A helical minibinder against a bacterial pleckstrin homology domain

The surface this binder covered was largely greasy: a short helix bearing leucines and a valine, beside strands and loops rich in aromatic rings, with a few charges among them. It belonged to a pleckstrin homology domain-containing protein from a Vulcanimicrobiota bacterium.

The target sequence was MADIVIKDDQLDVKISLVDKLLGFHGSFHIPLAHVTNAFVSSFEDLELQYKLEGENFGFYKSVGVFANPEGLIFVDASGAGDVLVIETRGERFPRIAVQLPSDQDVNAVAHAITQRIPDSGPVE

The binder started as DEGFMLAYNFALYYATPEERRELKRLHYMVRNSKSEDDMKRIFRRLMGLIEFVGDRAEAKMDAANQ

The two are predicted to dock like this:
Amino acid sequence: MADIVIKDDQLDVKISLVDKLLGFHGSFHIPLAHVTNAFVSSFEDLELQYKLEGENFGFYKSVGVFANPEGLIFVDASGAGDVLVIETRGERFPRIAVQLPSDQDVNAVAHAITQRIPDSGPVE
Amino acid sequence: DEGFMLAYNFALYYATPEERRELKRLHYMVRNSKSEDDMKRIFRRLMGLIEFVGDRAEAKMDAANQ
Repeated sequence: MADIVIKDDQLDVKISLVDKLLGFHGSFHIPLAHVTNAFVSSFEDLELQYKLEGENFGFYKSVGVFANPEGLIFVDASGAGDVLVIETRGERFPRIAVQLPSDQDVNAVAHAITQRIPDSGPVE
Repeated sequence: DEGFMLAYNFALYYATPEERRELKRLHYMVRNSKSEDDMKRIFRRLMGLIEFVGDRAEAKMDAANQ
């Protein structure tokens, strides 16, 4: 489970210390210019294939680095429920999928991130 | 597993005496579970306590660094 902080030009994905230990990865600090999309999905729809690092307690929780033919994905999600997916360009992880604390509205957070993404106008 | 043992030992270090006893009890019960369903149920309790202790310790560390 992760906290999202949207700054002026940066998106922070704060990973708890326990989850850093489980998944062998620190928090993310991503330039908003490198964020290409944010949307709500489900844990089941992630279709994780290969664990490269971290823990996959499939009945309970997944945290760490996973892979499929489309590339790397970092996951920090537990149980049934909605997952925030952040897509990036120019970062090590094309996709980052995290569950938010239950007191946050994941749809509202996804919307807020997309409002901060530079306009998808002319490419380049 | 390596990630689990790191998280478990971190929680043990910052746990109160009562929490430390419960962490060890739950860990023992997971290792000695007689059924997969019991193992999963007990493991969720163990991880819940690990996360509770770890989150509290992290919050204290963050406060001390201000």

Every structure and verdict on binding here came from computer prediction, and none was measured. The binder's first helix lay against target L17, L21, L22 and F24, with its opening backbone hydrogen bonded to target E55. Its third helix crossed target F57, F59 and Y60 and ran on to L17. Each mutant was built on the current lead and compared with it.

The first mutant, F4→N in the binder's first helix, was predicted to weaken binding. F4 had hydrogen bonded to target E55 through its backbone, and with asparagine the binder could not be placed reliably. Asparagine has the same backbone, so the cause may have been the loss of a greasy side chain.

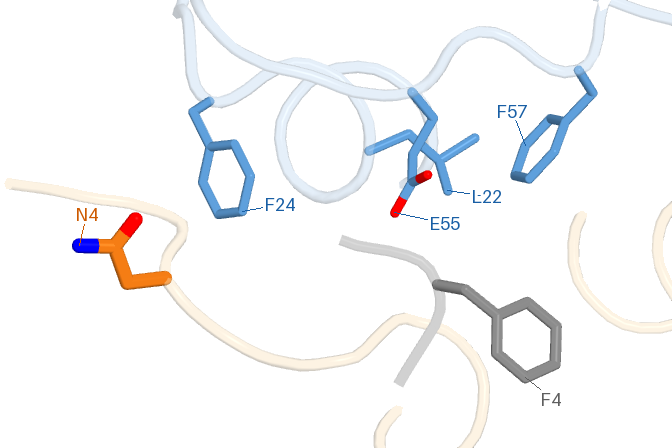
F4→N laid onto the earlier pose near target L22, F24, E55 and F57, with the old side chain gray, the new one orange and target residues blue. Only one of the repeated predictions is pictured each time, with dashes for its possible hydrogen bonds; the text follows the consensus of the predictions, so the two can differ.

G3→M with I50→E also scored below the starting design. Binder G3 had offered its backbone to target E55, and I50 had grazed target V18. The mutant's position was uncertain, leaving crowding at position 3 and a charge beside the valine as possible causes.

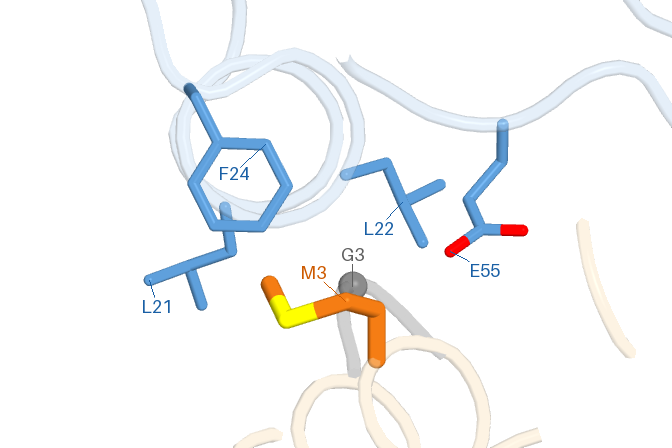
G3→M with target L21, L22, F24 and E55.

E2→R and F10→L, both in the first helix, were expected to help, and became part of the current lead. Binder E2 had only brushed target F24 and E55, whereas arginine packed against F24 and removed a negative charge near E55. Leucine kept the phenylalanine's contacts with target L17 and L21, although binder M47 lost touch with target L22. Either swap could have supplied the gain.

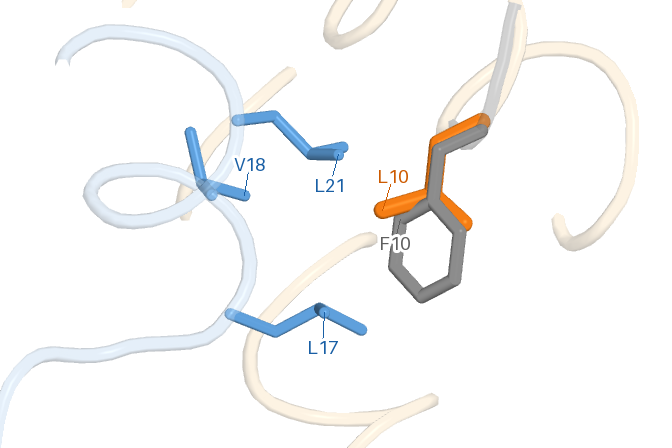
F10→L with target L17, V18 and L21.

A7→T was predicted to weaken binding. The binder's alanine had rested on target L22, and threonine yielded no trustworthy complex. Its branched, partly polar side chain may have fitted poorly where the two helices met.

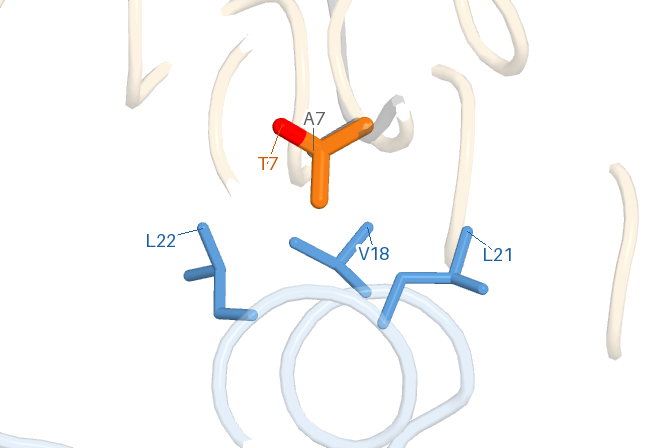
A7→T with target V18, L21 and L22.

The pair F4→R and R44→S scored far below the current lead. Binder F4 had bonded to target E55, while R44, in the third helix, had lain on target Y60 and hydrogen bonded to the backbone of F59. Both swaps changed anchoring positions, but without a dependable pose the damage could not be divided between them.

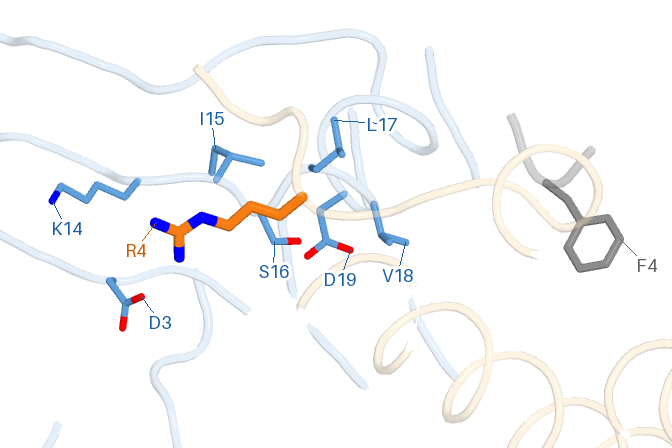
F4→R laid onto the earlier pose, with target D3, K14 and I15 through D19.

M39→Y with R44→L was predicted to strengthen binding, and both were carried forward. Tyrosine took over the methionine's contact with target F59. Leucine gave up the arginine's hydrogen bond but packed on both F59 and Y60. Elsewhere, binder E51 settled against target Y60, and binder D1 lost a salt bridge to target K51. Together, the swaps suggested that these exposed rings suited greasy partners.

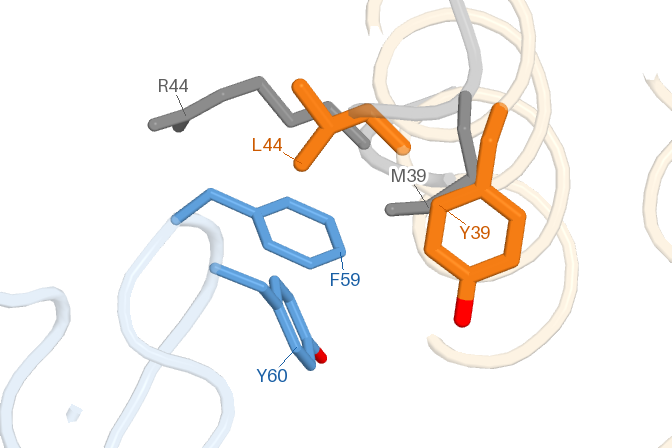
R44→L and M39→Y with target F59 and Y60.

Y39→L combined with E51→S was expected to hurt badly. Binder Y39 had covered target F59. Binder E51, though close to the like-charged target D19, had packed and hydrogen bonded with Y60 and formed a salt bridge to K61. Serine was probably too short for that job, but no reliable arrangement emerged, and the leucine may also have contributed.

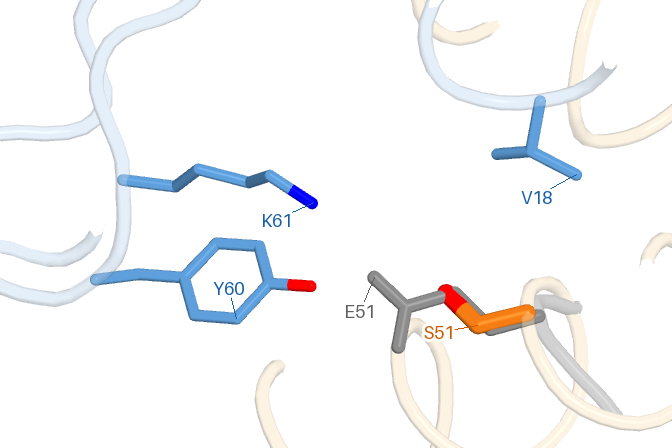
E51→S with target V18, Y60 and K61.

On its own, L44→E scored below the current lead. Glutamate still touched target Y60 but left F59, and binder L6, I50 and E51 lost their packing on target L21, V18 and Y60, respectively. A carboxylate was presumably a poor substitute for leucine against aromatic rings.

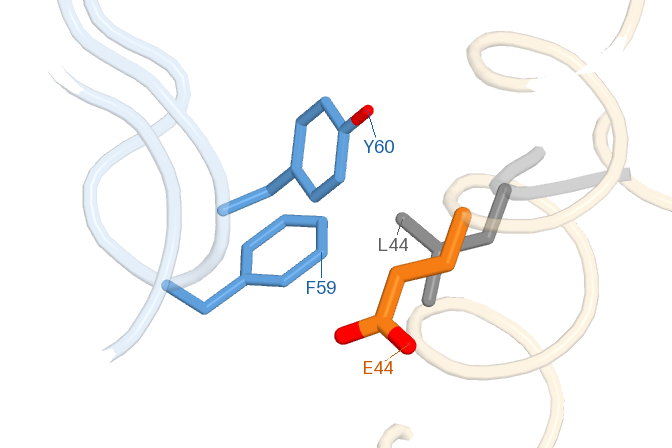
L44→E with target F59 and Y60.

With E51→Y, predicted binding strengthened, and this mutant became the current lead. The binder gave up the salt bridge to target K61 and this position's contacts with Y60, and its I50 slipped off V18. In exchange, tyrosine packed on target V18 and D19 and hydrogen bonded to D19 and K61. A neutral hydroxyl can partner either charge, so the gain plausibly combined new packing with relief from repulsion by D19.

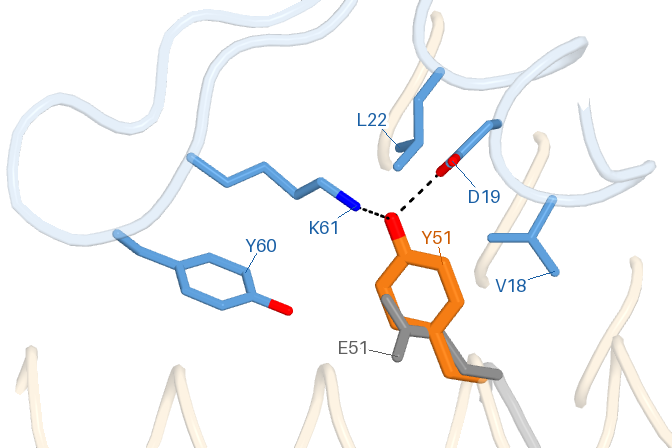
E51→Y with target V18, D19, L22, Y60 and K61.

F4→L with L44→I scored level with the current lead, which stayed in place. Binder L4 kept the backbone bond to target E55, I44 still covered target F59 and Y60, and binder Y51 added packing on target K61. At least in combination, these positions appeared to accept other hydrophobic residues.

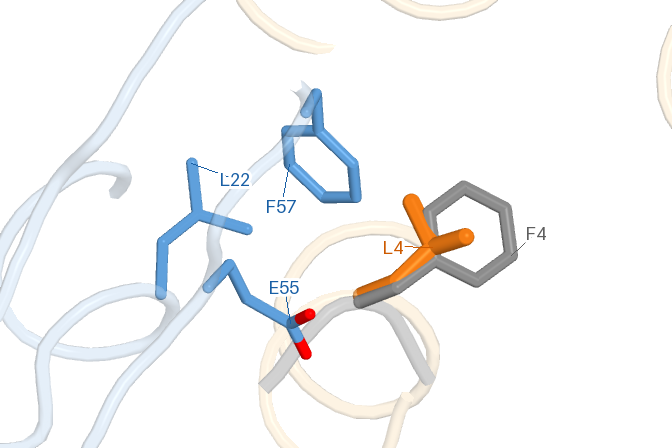
F4→L with target L22, E55 and F57.

F4→E with F43→M was predicted to weaken binding. The glutamate kept the backbone bond and touched target F57, but brought a negative charge close to target E55. Binder F43 had spanned target F57 and F59, while methionine reached only F59. Repulsion, lost aromatic packing or both may have outweighed binder M47's renewed contact with target L22.

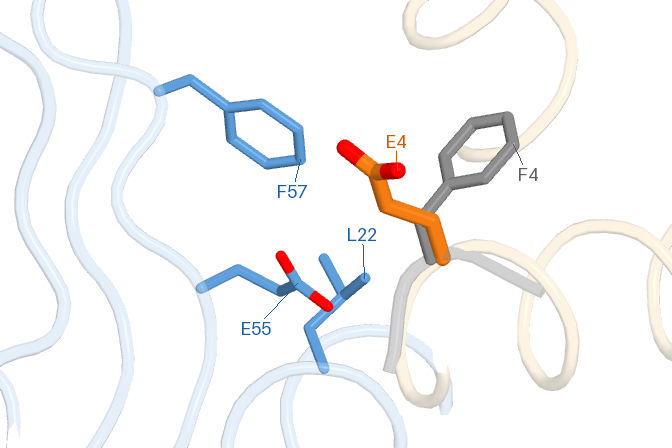
F4→E with target L22, E55 and F57.

Trimming the binder with A7→G was expected to hurt. Alanine's methyl group had packed on target L22, whereas glycine merely skimmed L21. Glycine also tends to destabilize helices. Taken with the threonine result, this suggested a snug space that alanine filled well.

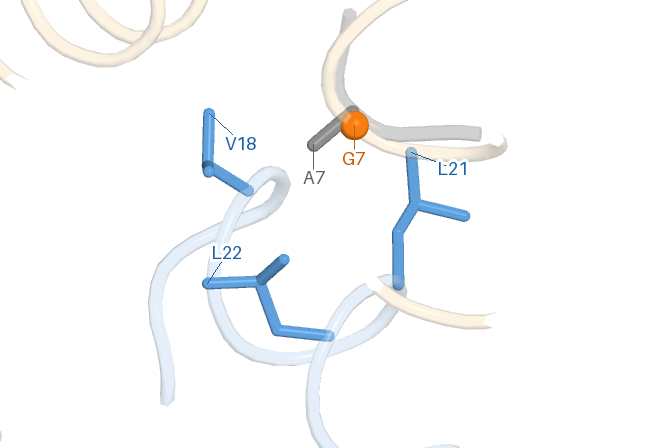
A7→G with target V18, L21 and L22.

A7→T together with Y51→H scored far below the current lead. Threonine touched target V18 and L21 as well as L22, and binder I50 regained V18, so added contact was no guarantee of a better fit. Histidine stayed on V18 and hydrogen bonded to target Y60, but lacked the tyrosine's bonds to D19 and K61. Threonine had already scored poorly alone, so histidine's share was unclear.

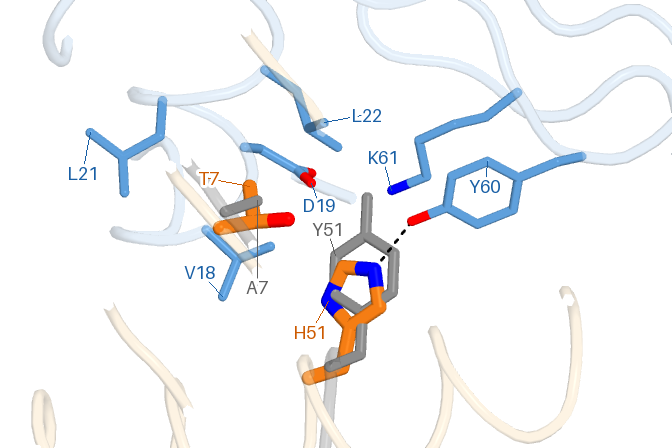
Y51→H and A7→T with target V18, D19, L21, L22, Y60 and K61.

D1→N with G54→M was predicted to weaken binding. Asparagine removed the binder's negative charge near target E55, but made only glancing contact with E55 and F57. In the third helix, methionine packed on target L17 and V18, where glycine had just grazed V18. Binder R2 gained target F24 and A7 shifted from L22 to L21, while L6 lost L21 and L10 lost L17. The new bulk may have nudged the first helix out of place.

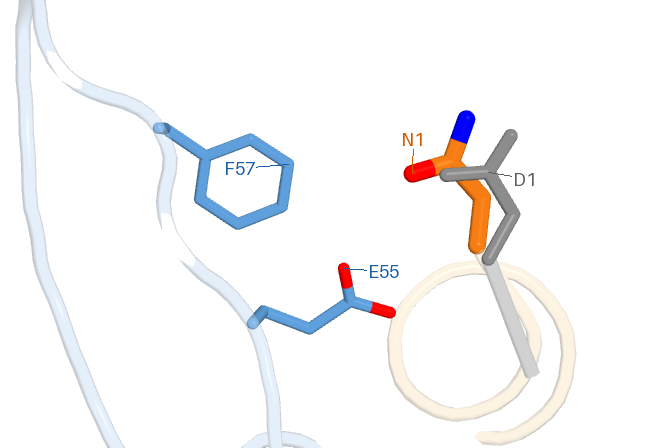
D1→N with target E55 and F57.

The enlargements K40→W and G54→L were expected to hurt considerably. Tryptophan reached target F57 as well as F59, which the lysine had already touched. Leucine pressed on target L17 and V18, and binder I50 picked up V18. Again binder L6 lost target L21 and A7 traded L22 for L21. That repeated shift pointed to crowding at binder position 54, although it was never changed alone.

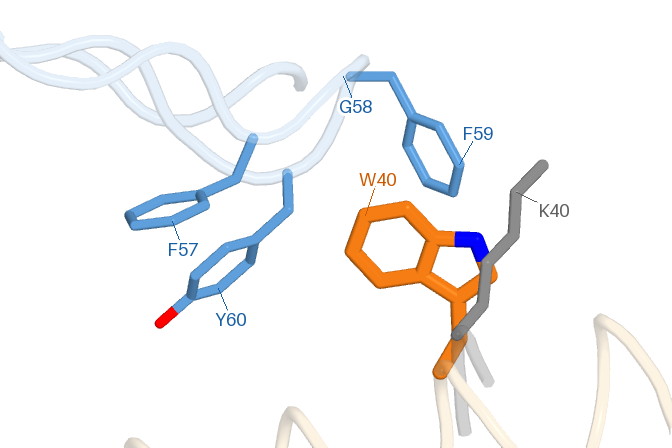
K40→W with target F57, G58, F59 and Y60.

The single swap E58→V, farther along the third helix, scored far below the current lead. Binder E58 had packed on target S16 and L17 and hydrogen bonded to the backbone of L17. Valine kept only the L17 packing. The glutamate probably capped the start of the target's helix, where exposed backbone amides favor a negative partner, and valine could not do that.

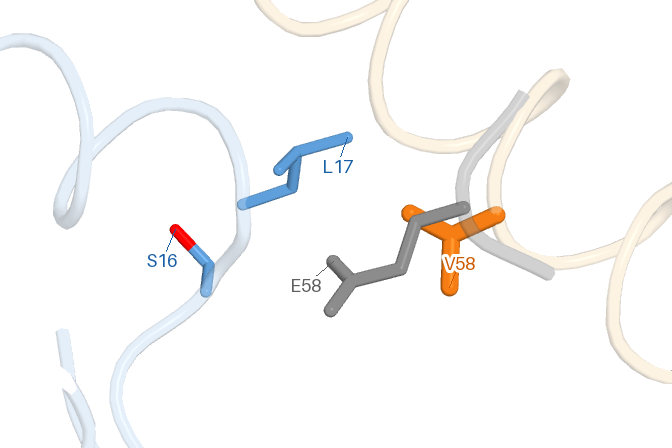
E58→V with target S16 and L17.

At the binder's tip, D1→G was predicted to strengthen binding and joined the current lead. Aspartate had put a like charge beside target E55. Glycine removed it and made a backbone hydrogen bond to E55, while binder R2 packed on target F24. Losing the side chain likely let the backbone approach more comfortably.

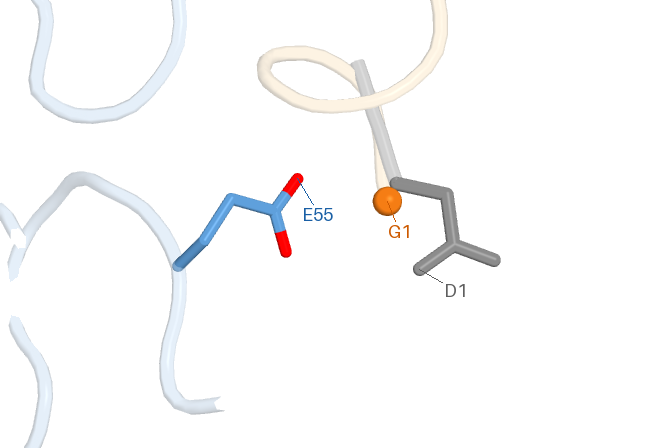
D1→G with target E55.

L6→V with L44→I was expected to hurt. Binder L6 had bridged target L21 and F24, and the shorter valine reached only L21. Isoleucine kept both target F59 and Y60 and had appeared earlier in a neutral pair, which made valine the likelier cause.

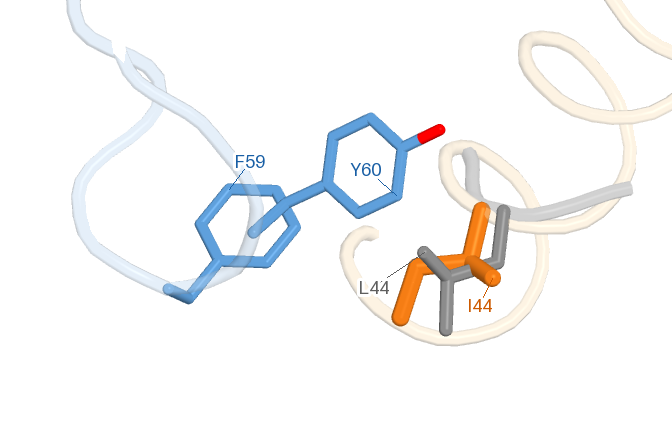
L44→I with target F59 and Y60.

G3→Q with A7→T scored far below the current lead. Glutamine packed on target L22, G54 and E55 and hydrogen bonded to E53, but the glycine's backbone bond to E55 disappeared. Threonine remained on L22, while binder R2 lost target F24 and L6 lost both L21 and F24. The two larger side chains may have levered this part of the helix away.

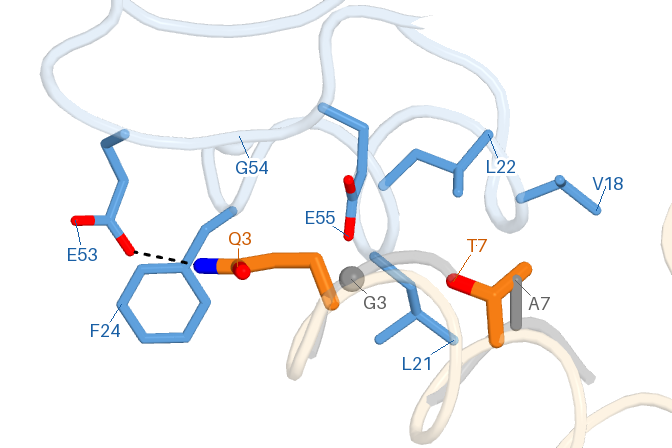
G3→Q and A7→T with target V18, L21, L22, F24, E53, G54 and E55.

The best design overall carried D1→G, E2→R, F10→L, M39→Y, R44→L and E51→Y. It scored far above the starting design, and its interface was modelled with confidence.

Its sequence was GRGFMLAYNLALYYATPEERRELKRLHYMVRNSKSEDDYKRIFLRLMGLIYFVGDRAEAKMDAANQ

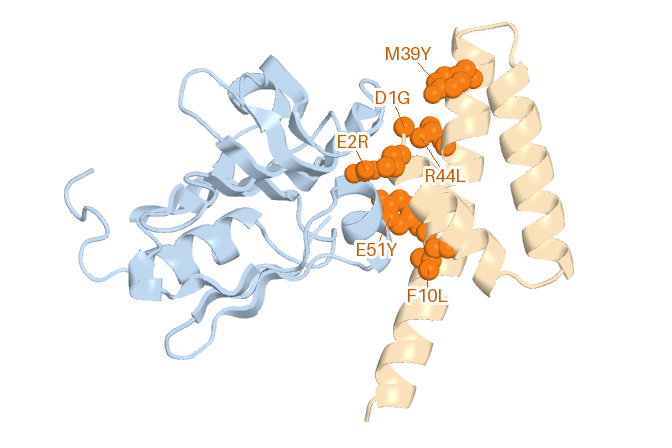
The whole final complex, with the target pale blue, the binder pale orange and side chains that differ from the start as orange spheres.

The predictions favored a binder that met target E55 with backbone, through G1, G3 and F4, with no acidic side chain close by and a hydrophobic residue at position 4. Against the target's helix and F24, they favored close greasy packing from binder L6, A7 and L10, with R2 resting on F24. Position 7 did best as alanine, and mutants that enlarged binder G3 or G54 scored lower, though always alongside another swap.

On the third helix, the predictions favored covering target F57, F59 and Y60 with binder Y39, F43, M47, the long side chain of K40, and leucine or perhaps isoleucine at 44, where glutamate was best avoided. Polar groups were favored at two particular sites: a tyrosine at binder position 51 linking target D19 and K61, and a glutamate at binder position 58 bonding to the backbone of target L17. Extra bulk that won contacts of its own while displacing the first helix was expected to cost more than it gained.